The target is an AcrR family transcriptional regulator from Helcobacillus, with the sequence: MPKIVDHDQRRSEIADATIRVIARDGIQRTSVRAVLAETGMSSGALRHYFPSHTDLLRFASIHLNARSEGRVRTARLAGHRSPADQVIAMCEALLPLDEPRREDIRAYAQLAALDGADAQYRADAAPGVGRLARICVELLDPSGRLPEDRRRILADRLHWALDGIAAQEVLFPGHMNAATMRSALREVIEDLVREIEAAAAR

The starting binder is a nanobody (VHH) of 118 residues: QVQLVEYGGGSVQAGGYLRLSCVASGSISNLNYMGWYRQAPGKERELVASIFKYGTKEYADSVKGRFTISRDNAKNTVYLQMNSLKPEDTAVYYCAAARGFIDGPPYWGQGTQVTVSS

Structure prediction before any mutation:
């Protein structure tokens, strides 16, 4: 009789391995054979969990998004001394500050390019673009001291700063210094706080 | 409105075990994120473990290999099995839930005390 296996844990392990291969070798080189080599599994064992390569890549994408969302959610729910510190922690969750986050950013870019070719996927995703940054500005200005059009502009500036750092990791992996990224983010957040405080003084 | 109630806290000797549960009730549709956080005196609240509706899990480094999170969607309950407990695990443990990515207000339980004696 086969032993009792936590199938959710096994699926997560396979997805973690698949994400490593995608981040290292790119989506075009992420064959079934490459995933088998990374996991040490037989092809039959892998097909038990994921009948097709498409099923595996879809689950890897879902798993990657859940990992990244989890880091942001954890940063938001942890205790912080100030709203600025909370927002910094939330943004840092998506920056390439260590190898796990660099891996996630590289894999995300590969999977997003594949999904982005689907016009329906793009239409479904469009309302969520920039949502993290909008929530961060809400946390910095909970009483709504800024006009809505200014809040939108500040959120866009934050969003584009985060995307710019992520894009550089994709184009030039490992080029950027973690301390520099943290300093740049802090300055962006401090600028946002100063504008919010200036609006309150008026 | 979402209500979260924790069960299973208490006192135990180092090396012991406890199992926490958290039952969600109310407007519980789309609770995609559930998790456990803890706060020791004089420290900030920190993640212990979290689970998404698709089964993706996250653990704090300090509890990996000792704690296991699981979820029973039919009972709207999340569990934390805590093995090999250490005095540094002593804290108030809070259940947390949220609907989607980072949007909407988070929901918190009242907390349950876990005390681990050396």
């Amino acid at each position: 009789m086969p032993k009792i296996v936590d199938h959710d844990q096994r699926r997560s392990e396979i997805a973690d391995a698949t994400i490593r291969v995608i981040a290292r070798d790119g989506i075009q080189r992420t064959s079934v054979r490459a995933v088998l080599a990374e996991t040490g599994m037989s092809s039959g064992a892998l097909r038990h969990y994921f009948p097709s390569h498409t099923d595996l890549l879809r689950f890897a994408s879902i798993h990657l998004n859940a990992r990244s969302e989890g880091r942001v959610r954890t940063a938001r729910l942890a205790g912080h001394r100030s709203p600025a510190d909370q927002v910094i922690a939330m943004c840092e969750a998506l920056l390439p500050l260590d190898e796990p986050r660099r891996e996630d950013i590289r894999a995300y870019a590969q999977l997003a390019a594949l999904d982005g070719a689907d016009a329906q996927y793009r239409a479904d995703a469009a309302p969520g673009v920039g949502r993290l940054a909008r929530i961060c500005v809400e946390l910095l200005d909970p009483s709504g001291r800024l006009p809505e059009d200014r809040r939108r502009i500040l959120a866009d500036r934050l969003h584009w700063a985060l995307d710019g750092i992520a894009a550089q990791e994709v184009l030039f992996p490992g080029h950027m210094n973690a301390a520099t990224m943290r300093s740049a983010l802090r300055e962006v957040i401090e600028d946002l706080v100063r504008e919010i405080e200036a609006a309150a003084a008026r | 409105q979402v209500q979260l109630v924790e069960y299973g806290g208490g006192s135990v000797q180092a090396g012991g075990y406890l199992r926490l549960s958290c039952v969600a009730s109310g407007s519980i549709s789309n609770l995609n994120y559930m998790g456990w956080y803890r706060q020791a005196p004089g420290k900030e609240r920190e993640l212990v473990a979290s689970i998404f509706k698709y089964g993706t899990k996250e653990y704090a480094d300090s509890v990996k290999g000792r704690f296991t999170i699981s979820r029973d969607n039919a009972k709207n309950t999340v569990y934390l099995q805590m093995n090999s407990l250490k005095p540094e695990d002593t804290a108030v443990y809070y259940c947390a839930a949220a609907r989607g990515f980072i949007d909407g207000p988070p929901y918190w339980g009242q907390g349950t005390q876990v005390t681990v004696s050396s």

Residues are numbered sequentially along each chain, without an antibody numbering scheme. The site is mostly helical, running from target I62 to L77 and into the following loop, with further contacts near the N-terminus and at R131, L132 and I135. The binder's CDR2 lies along target I62 to G70, its CDR3 reaches R73, R76 and the R131 region, and its Y33 and several framework residues surround target L77.

Structures and outcomes alike are computed rather than measured, with every effect inferred by comparing predicted interfaces. Each variant is made from, and judged against, the best design so far, called the incumbent.

The first variant changes D to E at position 103, in CDR3, and computed binding goes down. Binder D103 lies against target R131 and forms a salt bridge with it, whereas the variant cannot be placed reliably on the target. Since glutamate keeps the charge, its extra length may be the difficulty.

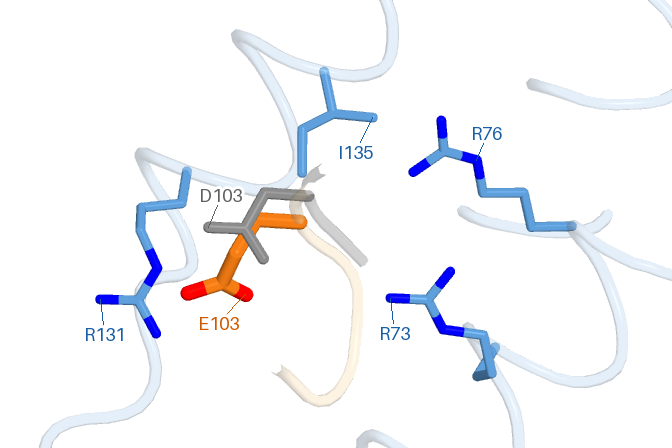
D to E at position 103 near target R73, R76, R131 and I135, with the old side chain in gray, the new one in orange and target residues in blue. Here and below, any dashes link polar atoms that lie close in one sampled model; the discussion ignores those that don't recur across predictions.

With T to V at position 56, in CDR2, computed binding rises sharply. Threonine hydrogen-bonds to target H63 and touches both H63 and A66. Valine gives up the hydrogen bond but keeps both neighbors and adds R67, suggesting that this patch suits a small nonpolar group better than a hydroxyl. Elsewhere, binder Y37, E44 and K53 gain contacts with target A78, R81 and A66, respectively, while D103 loses its close packing against R131. This variant becomes the incumbent.

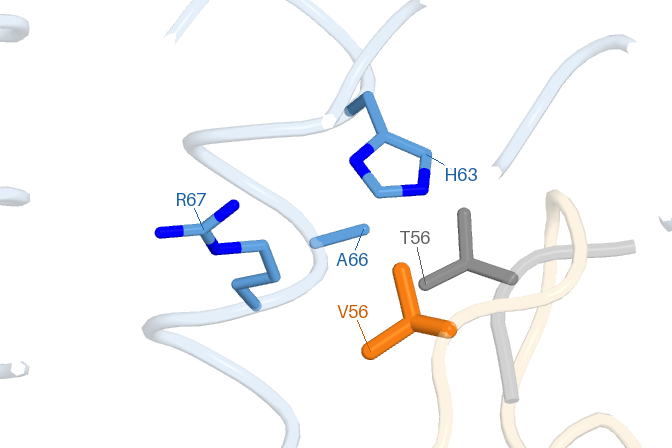
T to V at position 56, with target H63, A66 and R67.

Combining Y to L at position 33 in CDR1, K to N at position 57 in CDR2 and D to E at position 103 is strongly disfavored by the calculation. In the incumbent, Y33 rests on target R73 and L77 and hydrogen-bonds to T74, K57 hydrogen-bonds to target Q9, and D103 pairs with target R131. No dependable binding mode emerges for the variant. The glutamate was unfavorable earlier, but blame cannot be apportioned among these edits.

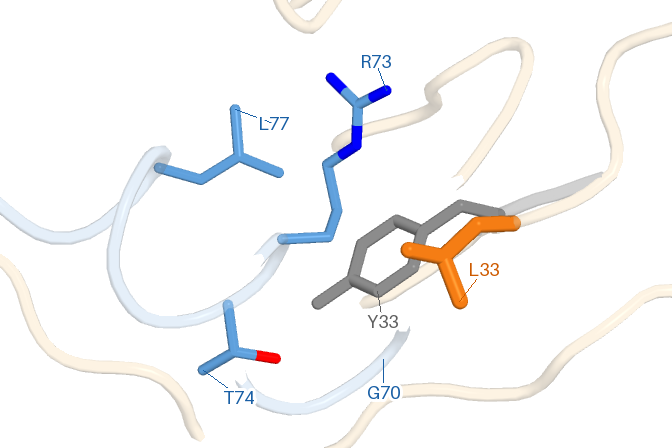
Y to L at position 33, with the variant laid onto the earlier design's pose beside target G70, R73, T74 and L77.

A variant with F to H at position 52, K to H at position 57 and F to D at position 101 falls far behind in the prediction. Binder F52 covers target A66, E69 and G70, while F101 touches target E69 and R131. The variant's placement is uncertain. Making both rings' positions more polar, and putting an acid beside E69, are plausible costs, though neither is isolated.

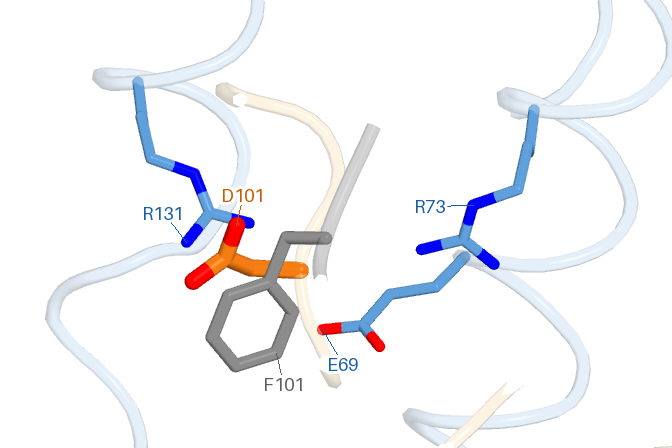
F to D at position 101, with target E69, R73 and R131.

The single edit F to Y at position 101, in CDR3, is computed to be favorable. Tyrosine preserves the contacts with target E69 and R131 and the backbone hydrogen bond to R73, and also reaches I135. No hydrogen bond appears for the new hydroxyl, so the benefit may come from a ring that covers more of this surface. Y101 joins V56 in the incumbent.

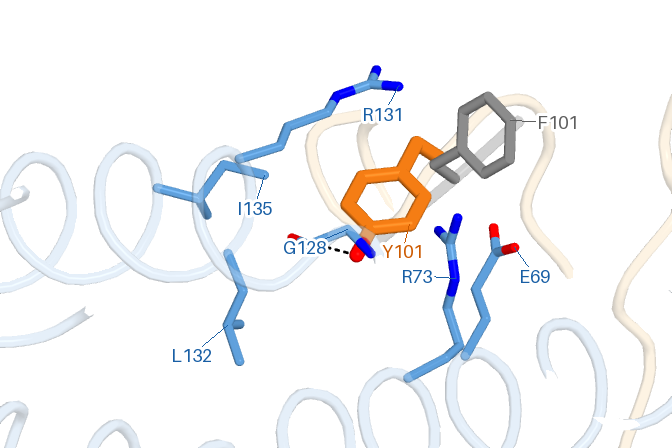
F to Y at position 101, with target E69, R73, G128, R131, L132 and I135.

Changing K to R at position 53, in CDR2, sends computed binding steeply down. The lysine touches target A66 and forms a salt bridge with E69; with arginine, the prediction settles on no trustworthy arrangement. The charge is conserved, and the contacts do not explain the loss.

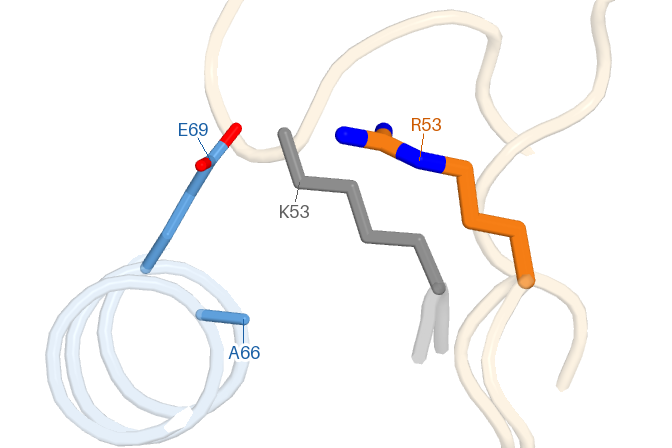
K to R at position 53, with the variant laid onto the earlier design's pose beside target A66 and E69.

Taken together, K to R at position 53, G to N at position 55 and R to E at position 99 come out ahead in the prediction. R53 now holds the salt bridge with target E69, though it leaves A66. Where G55 offered a backbone hydrogen bond to target S12, N55 lies against D8 and hydrogen-bonds to Q9. Position 99, in CDR3, only grazes target R73 with either residue, and binder G104 gains a backbone hydrogen bond to target R76. The effect of arginine evidently depends on its surroundings. All three edits pass into the incumbent, with no individual credit yet assignable.

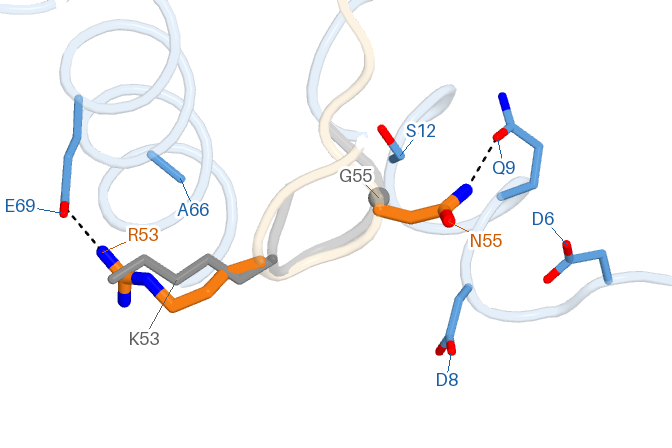
G to N at position 55 and K to R at position 53, with target D6, D8, Q9, S12, A66 and E69.

The calculation heavily disfavors F to S at position 52. The CDR2 phenylalanine now spans target A66, E69, G70 and R73, whereas serine scarcely reaches A66. Binder I102 gains contact with E69, but R53 loses its salt bridge, Y101 leaves target I135 and G104 loses its bond to R76. The ring probably fills the flat surface around G70 and steadies both loops.

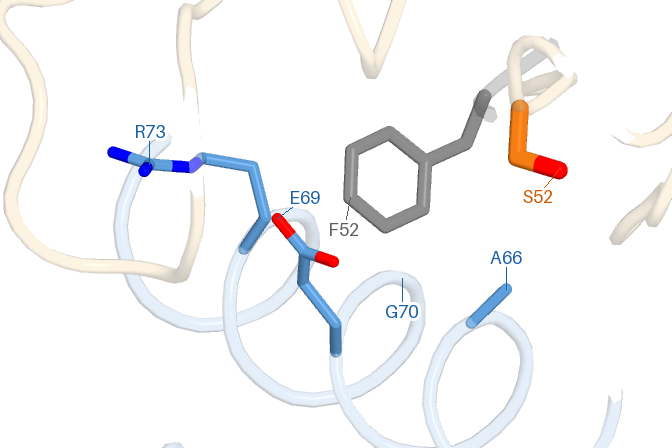
F to S at position 52, with target A66, E69, G70 and R73.

For S to L at position 50, in CDR2, the computed outcome is very unfavorable. Serine makes only glancing contact with target T74, and the leucine variant has no reliable docked position. A bulky side chain may simply not fit here.

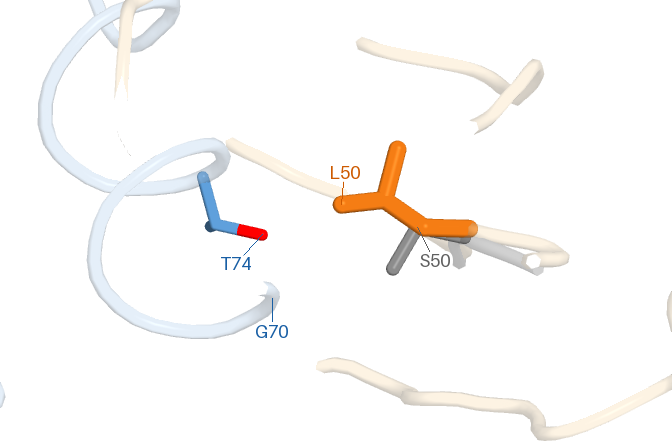
S to L at position 50, with the variant laid onto the earlier design's pose beside target G70 and T74.

Computed binding drops with E to N at position 58, also in CDR2. Glutamate lies against target T74 and hydrogen-bonds to it, while the shorter asparagine merely brushes G70, R71 and T74. The backbone hydrogen bonds of CDR3 also rearrange, and Y101 loses target I135. Both reach and a suitable hydrogen-bond acceptor appear to matter.

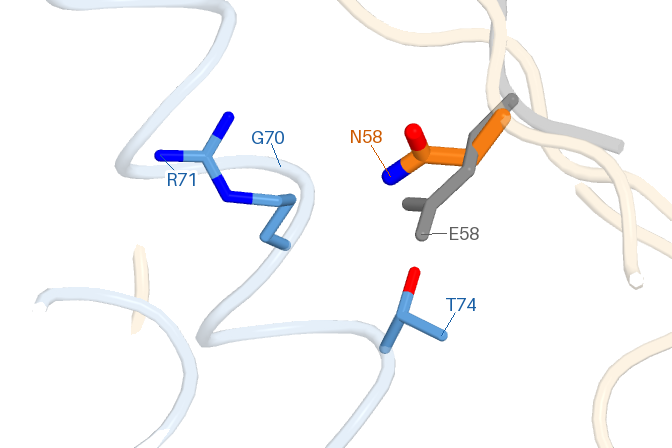
E to N at position 58, with target G70, R71 and T74.

The edit D to Y at position 103 leaves the design well behind in the prediction. Tyrosine touches target E69, V72, L132 and I135 and makes a backbone hydrogen bond to R76, but the salt bridge with R131 is gone. Binder Y101 also loses E69 and R131, although I102 picks up the latter. The new ring seems to compete with Y101; with the glutamate result, this points to a short acid at 103.

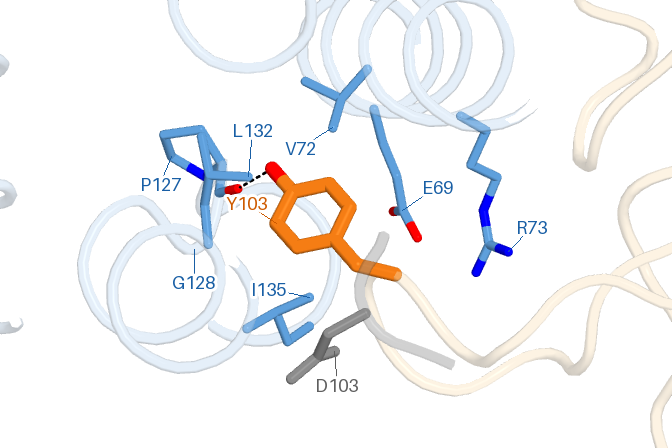
D to Y at position 103, with the old binder laid onto the new pose beside target E69, V72, R73, P127, G128, L132 and I135.

Making Y to D at position 33, E to L at position 58 and D to S at position 103 is computed to be unfavorable. D33 forms a salt bridge with target R73 but gives up T74 and L77. L58 trades target T74 for G70 and R71. S103 keeps target I135 and bonds to R76 through its backbone, without pairing with R131. Binder F52 also shifts from A66 and E69 toward T74. The new contacts apparently do not repay the losses, which cannot be separated here.

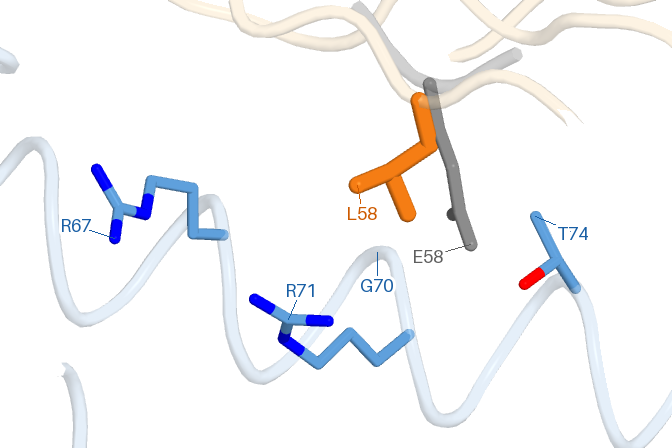
E to L at position 58, with target R67, G70, R71 and T74.

With F to R at position 52, computed binding falls a long way. The binder adopts a different pose, in which arginine touches target I62 and A66 and pairs with E69, but sits near the like charge of R73. As with serine, losing the ring's cover over G70 is a likely cost, perhaps compounded here by repulsion.

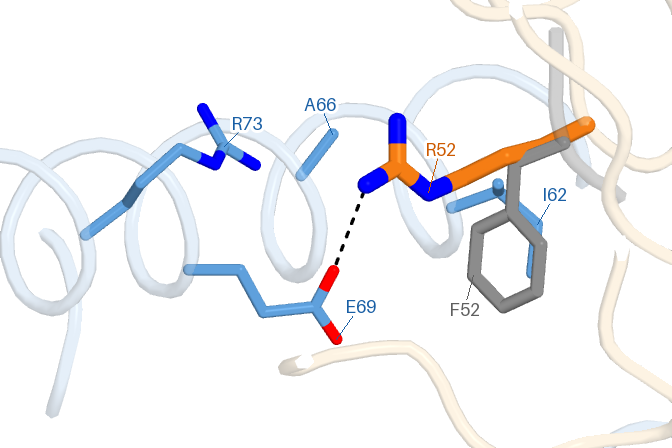
F to R at position 52, with the old binder laid onto the new pose beside target I62, A66, E69 and R73.

The edit V to E at position 56 is strongly disfavored in the calculation. Valine nestles among target H63, A66 and R67, while the glutamate variant cannot be positioned with any certainty. Despite the nearby arginine, this result agrees with the threonine comparison in suggesting a preference for a compact nonpolar residue.

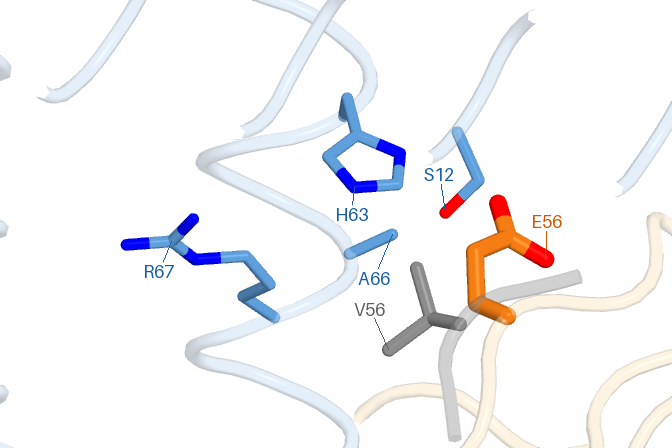
V to E at position 56, with the variant laid onto the earlier design's pose beside target S12, H63, A66 and R67.

Changing Y to F at position 33 leaves computed binding essentially level. Phenylalanine loses the hydrogen bond to target T74 but touches R73, T74 and L77, while binder I102 loses target L132. The hydroxyl therefore seems dispensable when the ring remains. The incumbent keeps its tyrosine.

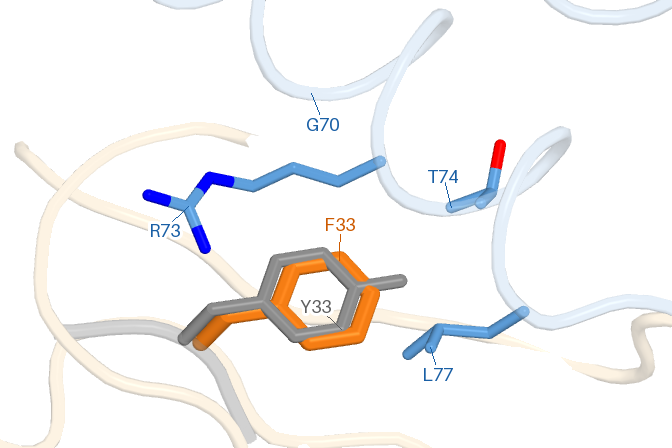
Y to F at position 33, with target G70, R73, T74 and L77.

Reverting N to G at position 55 lowers computed binding greatly. Asparagine's contact with target D8 and hydrogen bond to Q9 give way to faint contacts with D8, Q9 and S12. Binder R53 loses its salt bridge with E69, V56 leaves A66 and E58 loses its packing against T74. This isolates N55 as important in the incumbent and suggests that it steadies CDR2, since both variants pairing R53 with G55 fare badly.

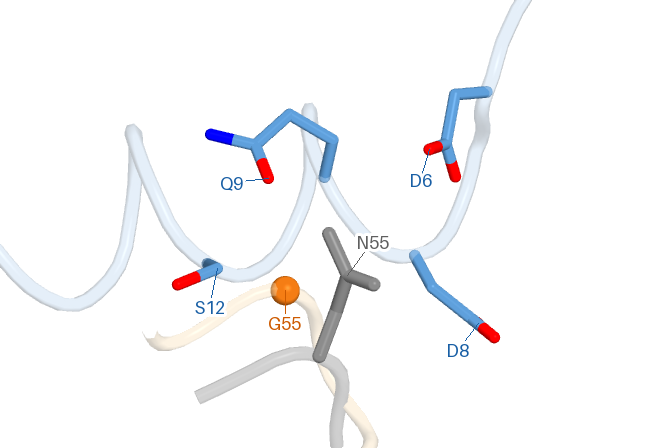
N to G at position 55, with target D6, D8, Q9 and S12.

The best design overall carries R53, N55, V56, E99 and Y101. It comes out far ahead of the start in the prediction, and its interface is modelled with confidence. Its sequence is: QVQLVEYGGGSVQAGGYLRLSCVASGSISNLNYMGWYRQAPGKERELVASIFRYNVKEYADSVKGRFTISRDNAKNTVYLQMNSLKPEDTAVYYCAAAEGYIDGPPYWGQGTQVTVSS

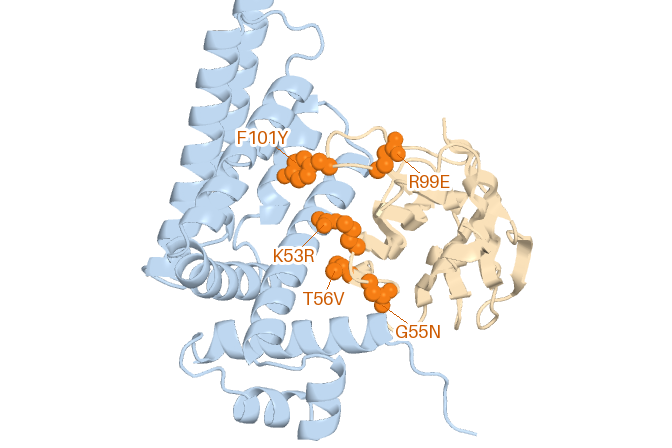
The final complex, with the target in pale blue, the binder in pale orange and side chains that differ from the start as orange spheres.

Against this target, the predictions favor a CDR2 fitted closely to the helix: phenylalanine at 52 over target G70, a compact nonpolar residue at 56 against H63 and A66, and glutamate at 58 reaching T74. They favor a small residue at 50, and support arginine at 53, opposite E69, only in a design with asparagine at 55 bonding to Q9. In CDR3 they favor tyrosine at 101 and aspartate at 103, paired with target R131. Either tyrosine or phenylalanine serves at 33. Binder I102 and the framework contacts around target L77 persist but are untested, and the contribution of E99 is unresolved. The predictions argue against added bulk at 50 or 103, a polar or charged replacement at 52 or 56, and gaining new contacts at the expense of those that hold the loops in place.